# Designing a minibinder for an MmcQ/YjbR family protein

Our target is an MmcQ/YjbR family DNA-binding protein.

Target sequence: MATWGEVARIVGELALTSEPSPHDWRVGKKLLAWERPLRPSEREELARNGSQPPEGDILGVRVSDEGVKFALIDDDPGTYFTTPHFDGYPAVLVNLASISARDLEELITEAWLTQAPRKLVQEFLADSR

Starting binder: MSRLEEWPSRLARRYARYLTRKYGGGPEAYRKIARYLMARGFTEEDAREIYEELREEVEAEAR

Here is the predicted structure of the unmutated complex.
């Protein structure tokens, strides 16, 4: 179970990040993660397909490609999901109430590794050895 | 020490396993896994070793 405070903390520990508006996180100018409530039509579609739309807060997170999105959804469909709006877009939607703090930290770190300038990524990886 | 214990994250392991299952452990899975890992500081030799461990794991699950 994760909170918006934990999202902010994790993002704030990574280089070159900012929150230019509430619950909109960037690395440089690139989108990292954001609050993304479902639209009414998206809730209806999930319900029609037999899925239970999450009742709580929803976080969108950039990923390196759609394969990562599908890997997460296949492994834990109660936490990770998507909608047709995001078809072809490398981001995954996250039920904040369901994700562990450790999984959240790993997901946001992976988003940062995808979006951050290569020099900063290389420095991060060297320090992590 | 097993290379699986040295994965950069559980997310990276989930992604690599998904690719191995999707492509049947063939060369397409290897190429995608290697590209992903090398972008994260692993050598090509490391990526091959990790891929081989994942193939064994996936094949064991299929038995």
């Amino acid at each position: 179970m994760a909170t918006w405070g934990e999202v902010a903390r994790i993002v704030g520990e990574l280089a070159l990040t900012s929150e230019p508006s509430p619950h909109d996180w960037r690395v440089g100018k690139k989108l990292l993660a954001w609050e993304r409530p479902l639209r009414p039509s998206e809730r209806e579609e999930l319900a029609r397909n037999g899925s239970q739309p999450p009742e709580g807060d929803i976080l969108g997170v950039r990923v390196s490609d759609e394969g990562v999105k599908f890997a997460l959804i296949d492994d834990d469909p109660g936490t990770y999901f998507t909608t047709p709006h995001f078809d072809g877009y490398p981001a995954v939607l996250v039920n904040l109430a369901s994700i562990s703090a450790r999984d959240l930290e790993e997901l946001i770190t992976e988003a940062w590794l995808t979006q951050a300038p290569r020099k900063l990524v290389q420095e991060f990886l060297a320090d992590s050895r | 020490m097993s290379r699986l214990e040295e994965w950069p994250s559980r997310l990276a392991r989930r992604y690599a396993r998904y690719l191995t299952r999707k492509y049947g452990g063939g060369p397409e899975a290897y190429r995608k896994i290697a590209r992903y890992l090398m972008a994260r500081g692993f050598t090509e030799e490391d990526a091959r070793e990790i891929y081989e461990e994942l193939r064994e794991e996936v094949e064991a699950e299929a038995r």

Every structure and outcome you will meet here is computed, not measured.

## Trial 1: S9L/R40Q

We begin with the binder's S9, a loop residue touching target E106, and its R40, in helix 2, which forms a salt bridge with target E110. Changing both leaves predicted binding about level, so the starting design remains our best so far, the incumbent.

The binder shifts, L9 has no lasting contact, and binder R10 loses its backbone hydrogen bond to target E106. But Q40 hydrogen-bonds to target E110 and T114, which may compensate for the missing salt bridge.

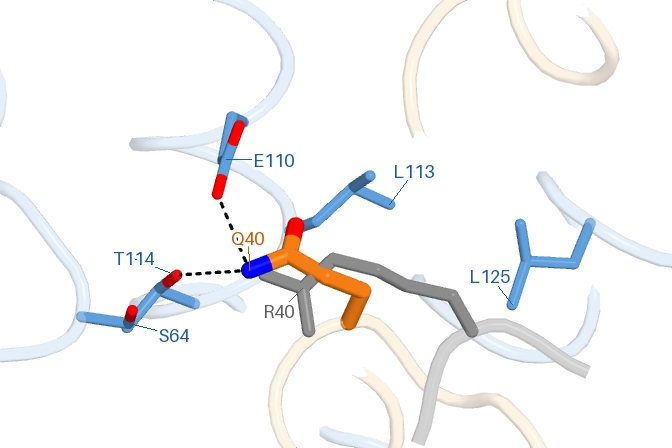
R40Q near target E110, L113 and T114, with the old side chain gray, the new one orange and target residues blue. In every panel, a dashed line is a polar contact in that particular model; some don't hold up in repeat predictions, and the text doesn't count them.

## Trial 2: Y36K

Also in helix 2, binder Y36 rests against target E110 and hydrogen-bonds to it. Lysine here is predicted to weaken binding. The binder can no longer be placed reliably, suggesting that a complementary charge cannot stand in for the ring.

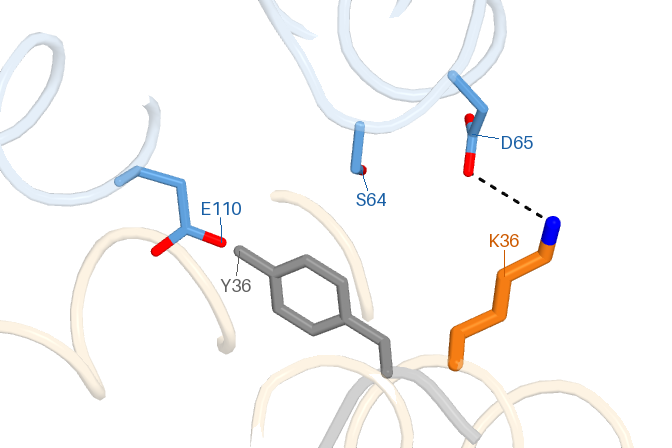
Y36K with target S64, D65 and E110.

## Trial 3: R14K

Over in helix 1, binder R14 forms salt bridges with target D75 and D103. The lysine variant scores above the incumbent and takes its place. K14 keeps the bridge to D75 and gives up the one to D103, so the contacts alone do not explain the gain.

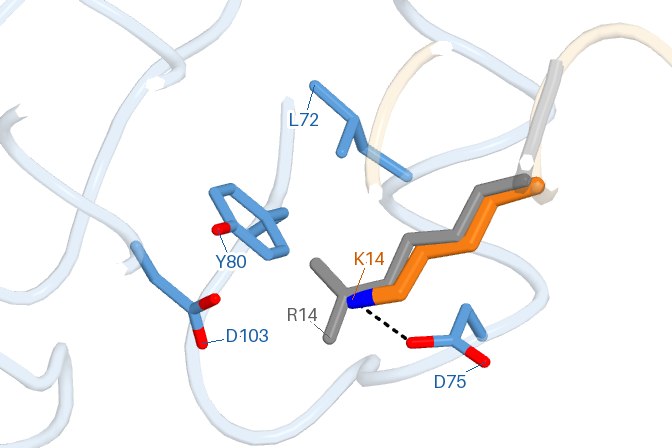
R14K with target L72, D75, Y80 and D103.

## Trial 4: R10V/K14E/R40M

Now consider the binder's salt bridges together: R10, in helix 1, pairs with target D103 and E106, K14 with target D75, and R40 with target E110. This variant scores far below the incumbent, and its placement is uncertain. Removing positive charges and adding a negative one probably suits this acidic surface poorly, though we cannot apportion the blame.

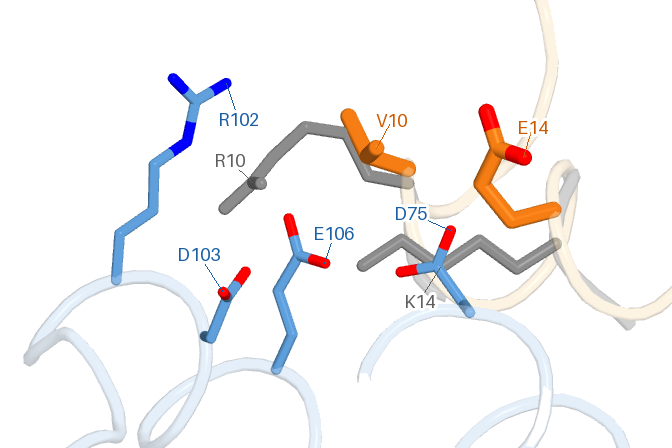
R10V and K14E, laid onto the incumbent's pose, near target D75, D103 and E106.

## Trial 5: I33L

Binder I33 sits in helix 2 without consistently touching the target. With leucine, predicted binding is essentially unchanged, and the incumbent stays. L33 makes no lasting contact either, and a similar side chain off the interface is plausibly easy to accommodate.

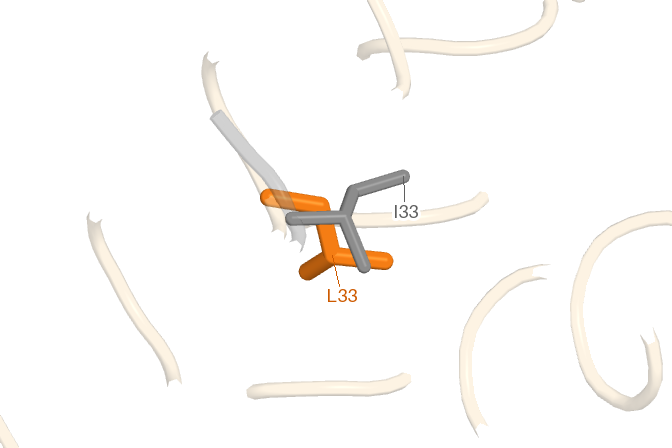
I33L, with no target residue near enough to draw.

## Trial 6: S9E

Back in the loop, binder S9 lies against target E106. Glutamate here scores below the incumbent. That contact disappears, along with binder R10's backbone hydrogen bond to E106. Notice that trial 1 lost both without a net penalty, so the likelier culprit is the negative charge near an acidic target residue.

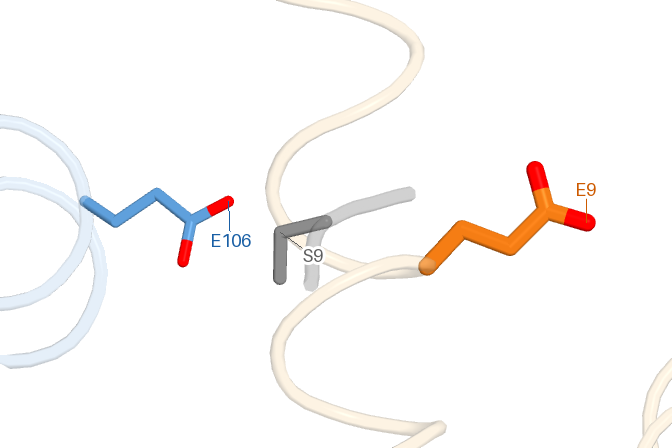
S9E beside target E106.

## Trial 7: A16R/R40F

Binder A16, in helix 1, has no regular target partner, while R40 pairs with target E110. Together these changes are predicted to weaken binding greatly. No dependable pose emerges. Phenylalanine cannot replace the salt bridge, which may be the reason, although R16 could also contribute.

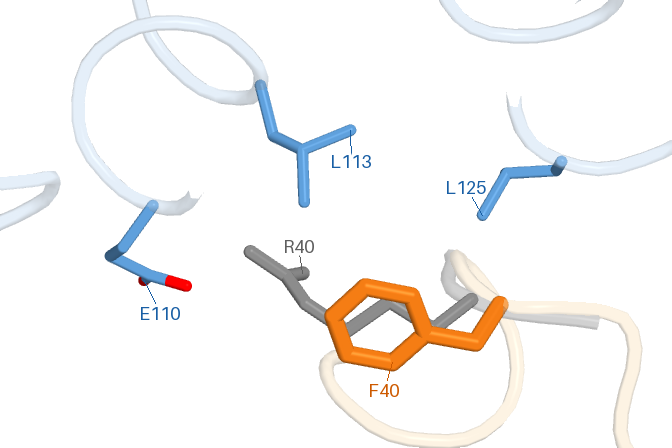
R40F, laid onto the incumbent's pose, with target E110, L113 and L125.

## Trial 8: R40Y

Here only binder R40, the partner of target E110, changes. The result falls far below the incumbent, again with an uncertain pose. This time we can blame position 40. Presumably a rigid, neutral ring, even with a hydroxyl, cannot serve E110 as a flexible arginine or glutamine can.

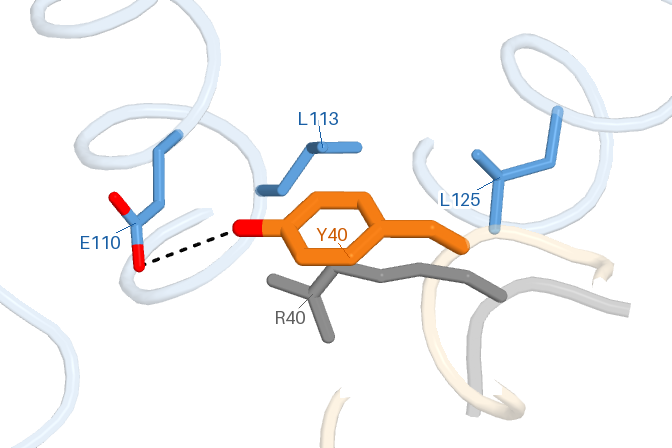
R40Y with target E110, L113 and L125.

## Trial 9: Y36F/R40Q

Binder Y36 and R40 both make polar contacts with target E110. Replacing them together is predicted to weaken binding. The binder moves, with F36 against target V68 and Q40 against target L113, and neither holds E110. Since Q40 was tolerated in trial 1, it may depend on the tyrosine hydroxyl being there.

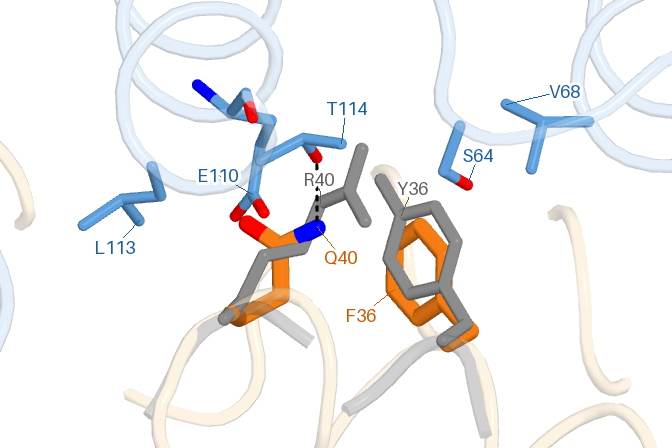
Y36F and R40Q near target V68, E110 and L113, with the old binder laid onto the new pose.

## Trial 10: L11R/Y15W/Y18F

Along helix 1, binder L11 nestles among target L72, L107 and E110. Binder Y15 hydrogen-bonds to target D65 and covers G67 and V68, while binder Y18 meets target F70, A71 and D74. The variant scores far below the incumbent and cannot be positioned with confidence. A charge among the target's leucines is a plausible cause, but the aromatic changes may matter too.

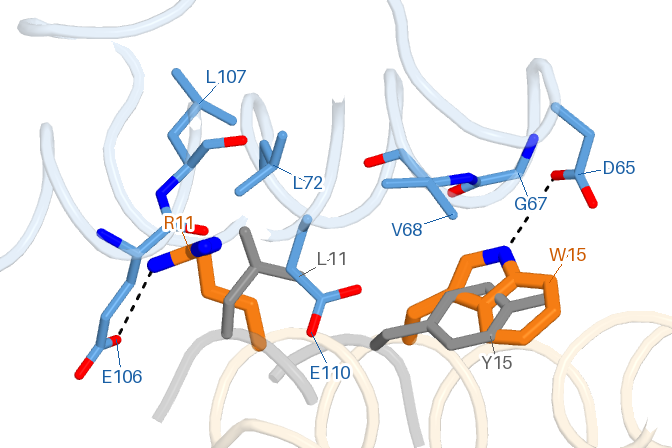
L11R and Y15W with target D65, V68, L72 and L107.

## Trial 11: F42V/D46R

Neither binder F42, in a loop, nor D46, in helix 3, keeps contact with the target. The pair of changes is predicted to strengthen binding, and both join K14 in the new incumbent.

The new side chains also stay off the interface, though binder Y18 now touches target G67. Perhaps a more positive binder suits this acidic site, but the contacts offer little explanation, and neither change is tested alone.

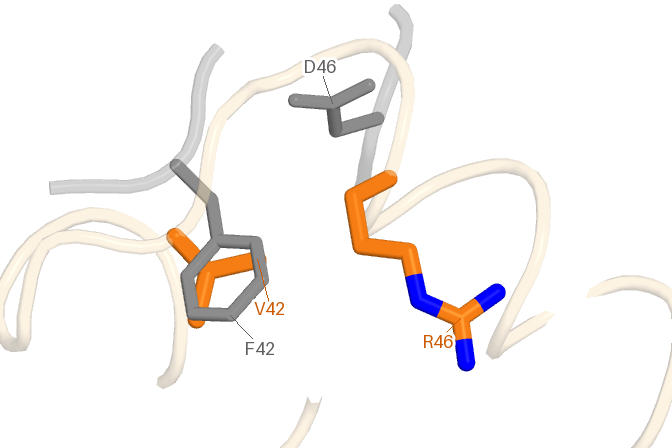
F42V and D46R, with no target residue close enough to show.

## Trial 12: P8R/K14R

Binder P8 is a loop residue with no stable target contact, and K14 pairs with target D75. Predicted binding weakens sharply. R8 only grazes target L125 and S128, R14 regains target D103, and binder S9 leaves target E106. Trial 3 already favored lysine at 14, and losing proline's rigidity may add to the cost.

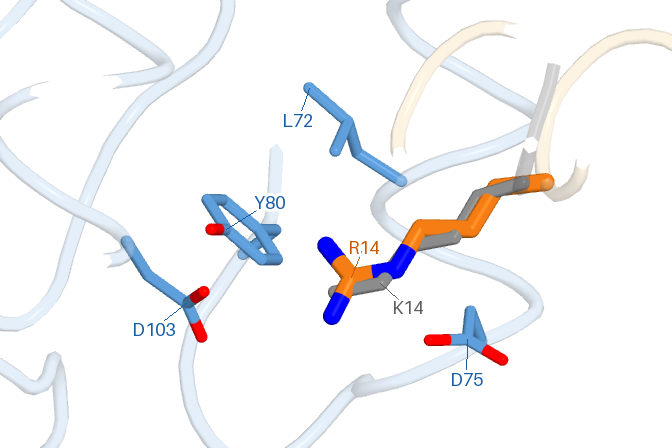
K14R with target L72, D75, Y80 and D103.

## Trial 13: L11Y

Now binder L11, lying against target L72, L107 and E110, changes alone. Tyrosine scores far below the incumbent. It reaches those same residues and target V68, yet the backbone hydrogen bonds from binder positions 10 and 11 to target E106 are gone. The larger, more polar ring probably keeps the start of the helix from seating properly.

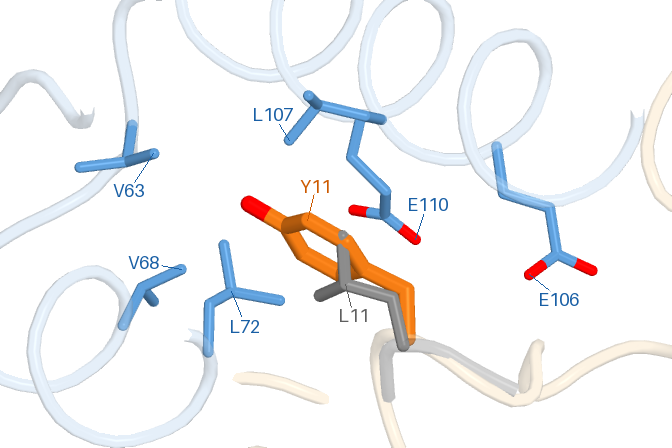
L11Y among target V68, L72, E106, L107 and E110.

## Trial 14: L11N/R40V

This trial alters both binder L11, beside the target's leucines, and binder R40, bridged to target E110. It is predicted to weaken binding substantially. In a shifted pose, N11 touches only target E110, and V40 meets target L113. Binder R3, L4 and W7 gain contacts, but these apparently cannot repay the lost hydrophobic fit and salt bridge.

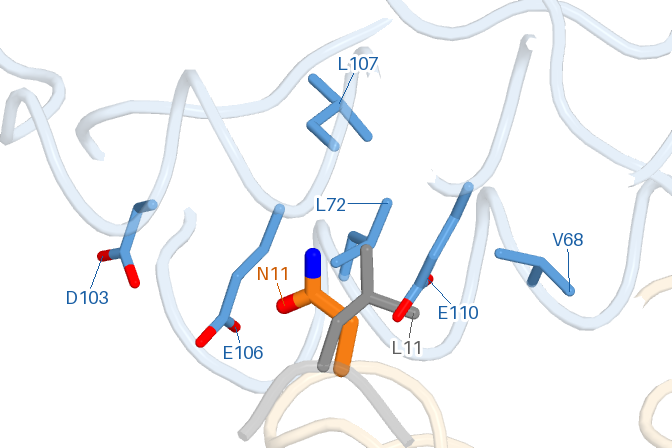
L11N with target L72, E106, L107 and E110.

## Trial 15: S9R/R10W/Y15N

Binder S9 touches target E106, R10 bridges to target D103 and E106, and Y15 hydrogen-bonds to target D65 while covering G67, V68 and A71. The combination lands far below the incumbent.

The pose moves and R9 finds no lasting partner. W10 touches the same acids without salt bridges, and N15 merely brushes the patch that tyrosine covered. Any of these losses could contribute.

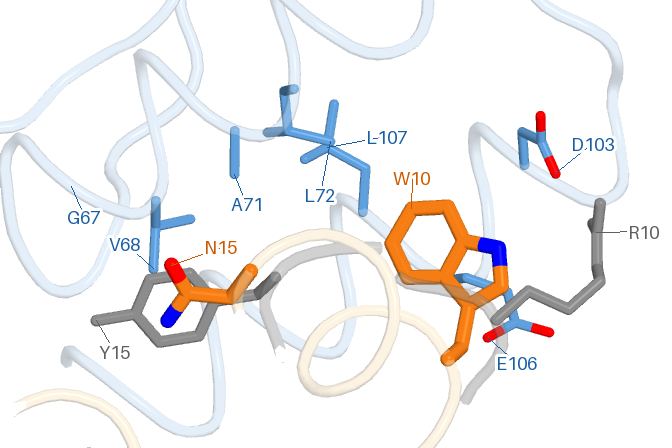
R10W and Y15N with target G67, V68, A71, D103 and E106.

## Trial 16: S9E/K14R

We return to binder S9, against target E106, and binder K14, paired with target D75. This variant scores below the incumbent. R14 adds a bridge to target D103, but E9 loses its contact, and binder R10 and L11 lose their backbone hydrogen bonds to target E106. Both new residues were disfavored in single comparisons, so both probably play a part.

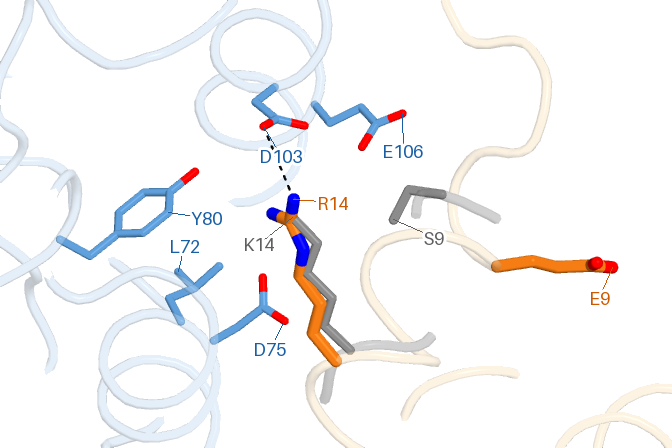
S9E and K14R with target D75, D103 and E106.

## Trial 17: A16G/R17V/Y36F

Binder A16 and R17, in helix 1, make no sustained target contact, while Y36 leans on target E110 and hydrogen-bonds to it. These changes are predicted to strengthen binding, and the variant becomes the incumbent.

G16 and V17 remain off the interface, and F36 stays against E110 without the hydrogen bond. Binder R40 keeps its bridge and now also lies against E110, as binder Y15 does against target D65. Compare trial 9: the hydroxyl may be dispensable while R40 is present. Still, we cannot credit any single change.

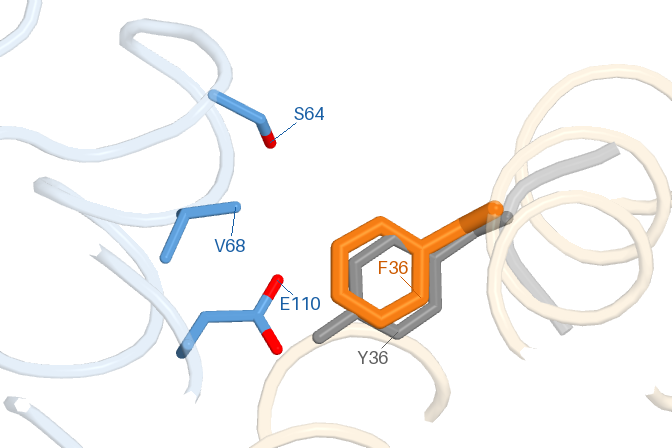
Y36F with target S64, V68 and E110.

## The final design: R14K/A16G/R17V/Y36F/F42V/D46R

That incumbent is our overall best. It scores far above the start, and its interface is predicted with confidence.

Final binder: MSRLEEWPSRLARKYGVYLTRKYGGGPEAYRKIARFLMARGVTEERAREIYEELREEVEAEAR

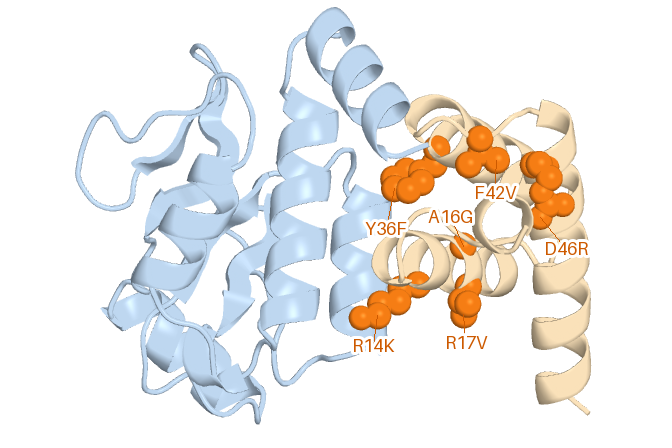
The final complex, with the target pale blue, the binder pale orange and side chains that differ from the start as orange spheres.

So what does this target want? The predictions favor a hydrophobic center flanked by positive charge. At binder position 11, they prefer leucine against target L72 and L107. Around it, they favor R10 facing target D103 and E106, lysine over arginine at 14 facing target D75, and R40 facing target E110. Glutamine at 40 was tolerated only alongside binder Y36.

Aromatic rings complete the modelled interface: binder Y15 and Y18 cover the target's stretch from D65 to D74, though neither was changed alone, and tyrosine or phenylalanine at binder position 36 rests on target E110.

On the binder, the predictions argue against glutamate at 9, bulky or polar residues at 11, lysine at 36 and a ring at 40. They also favor preserving the backbone hydrogen bonds to target E106, since extra contacts elsewhere repeatedly fail to improve predicted binding when those are lost.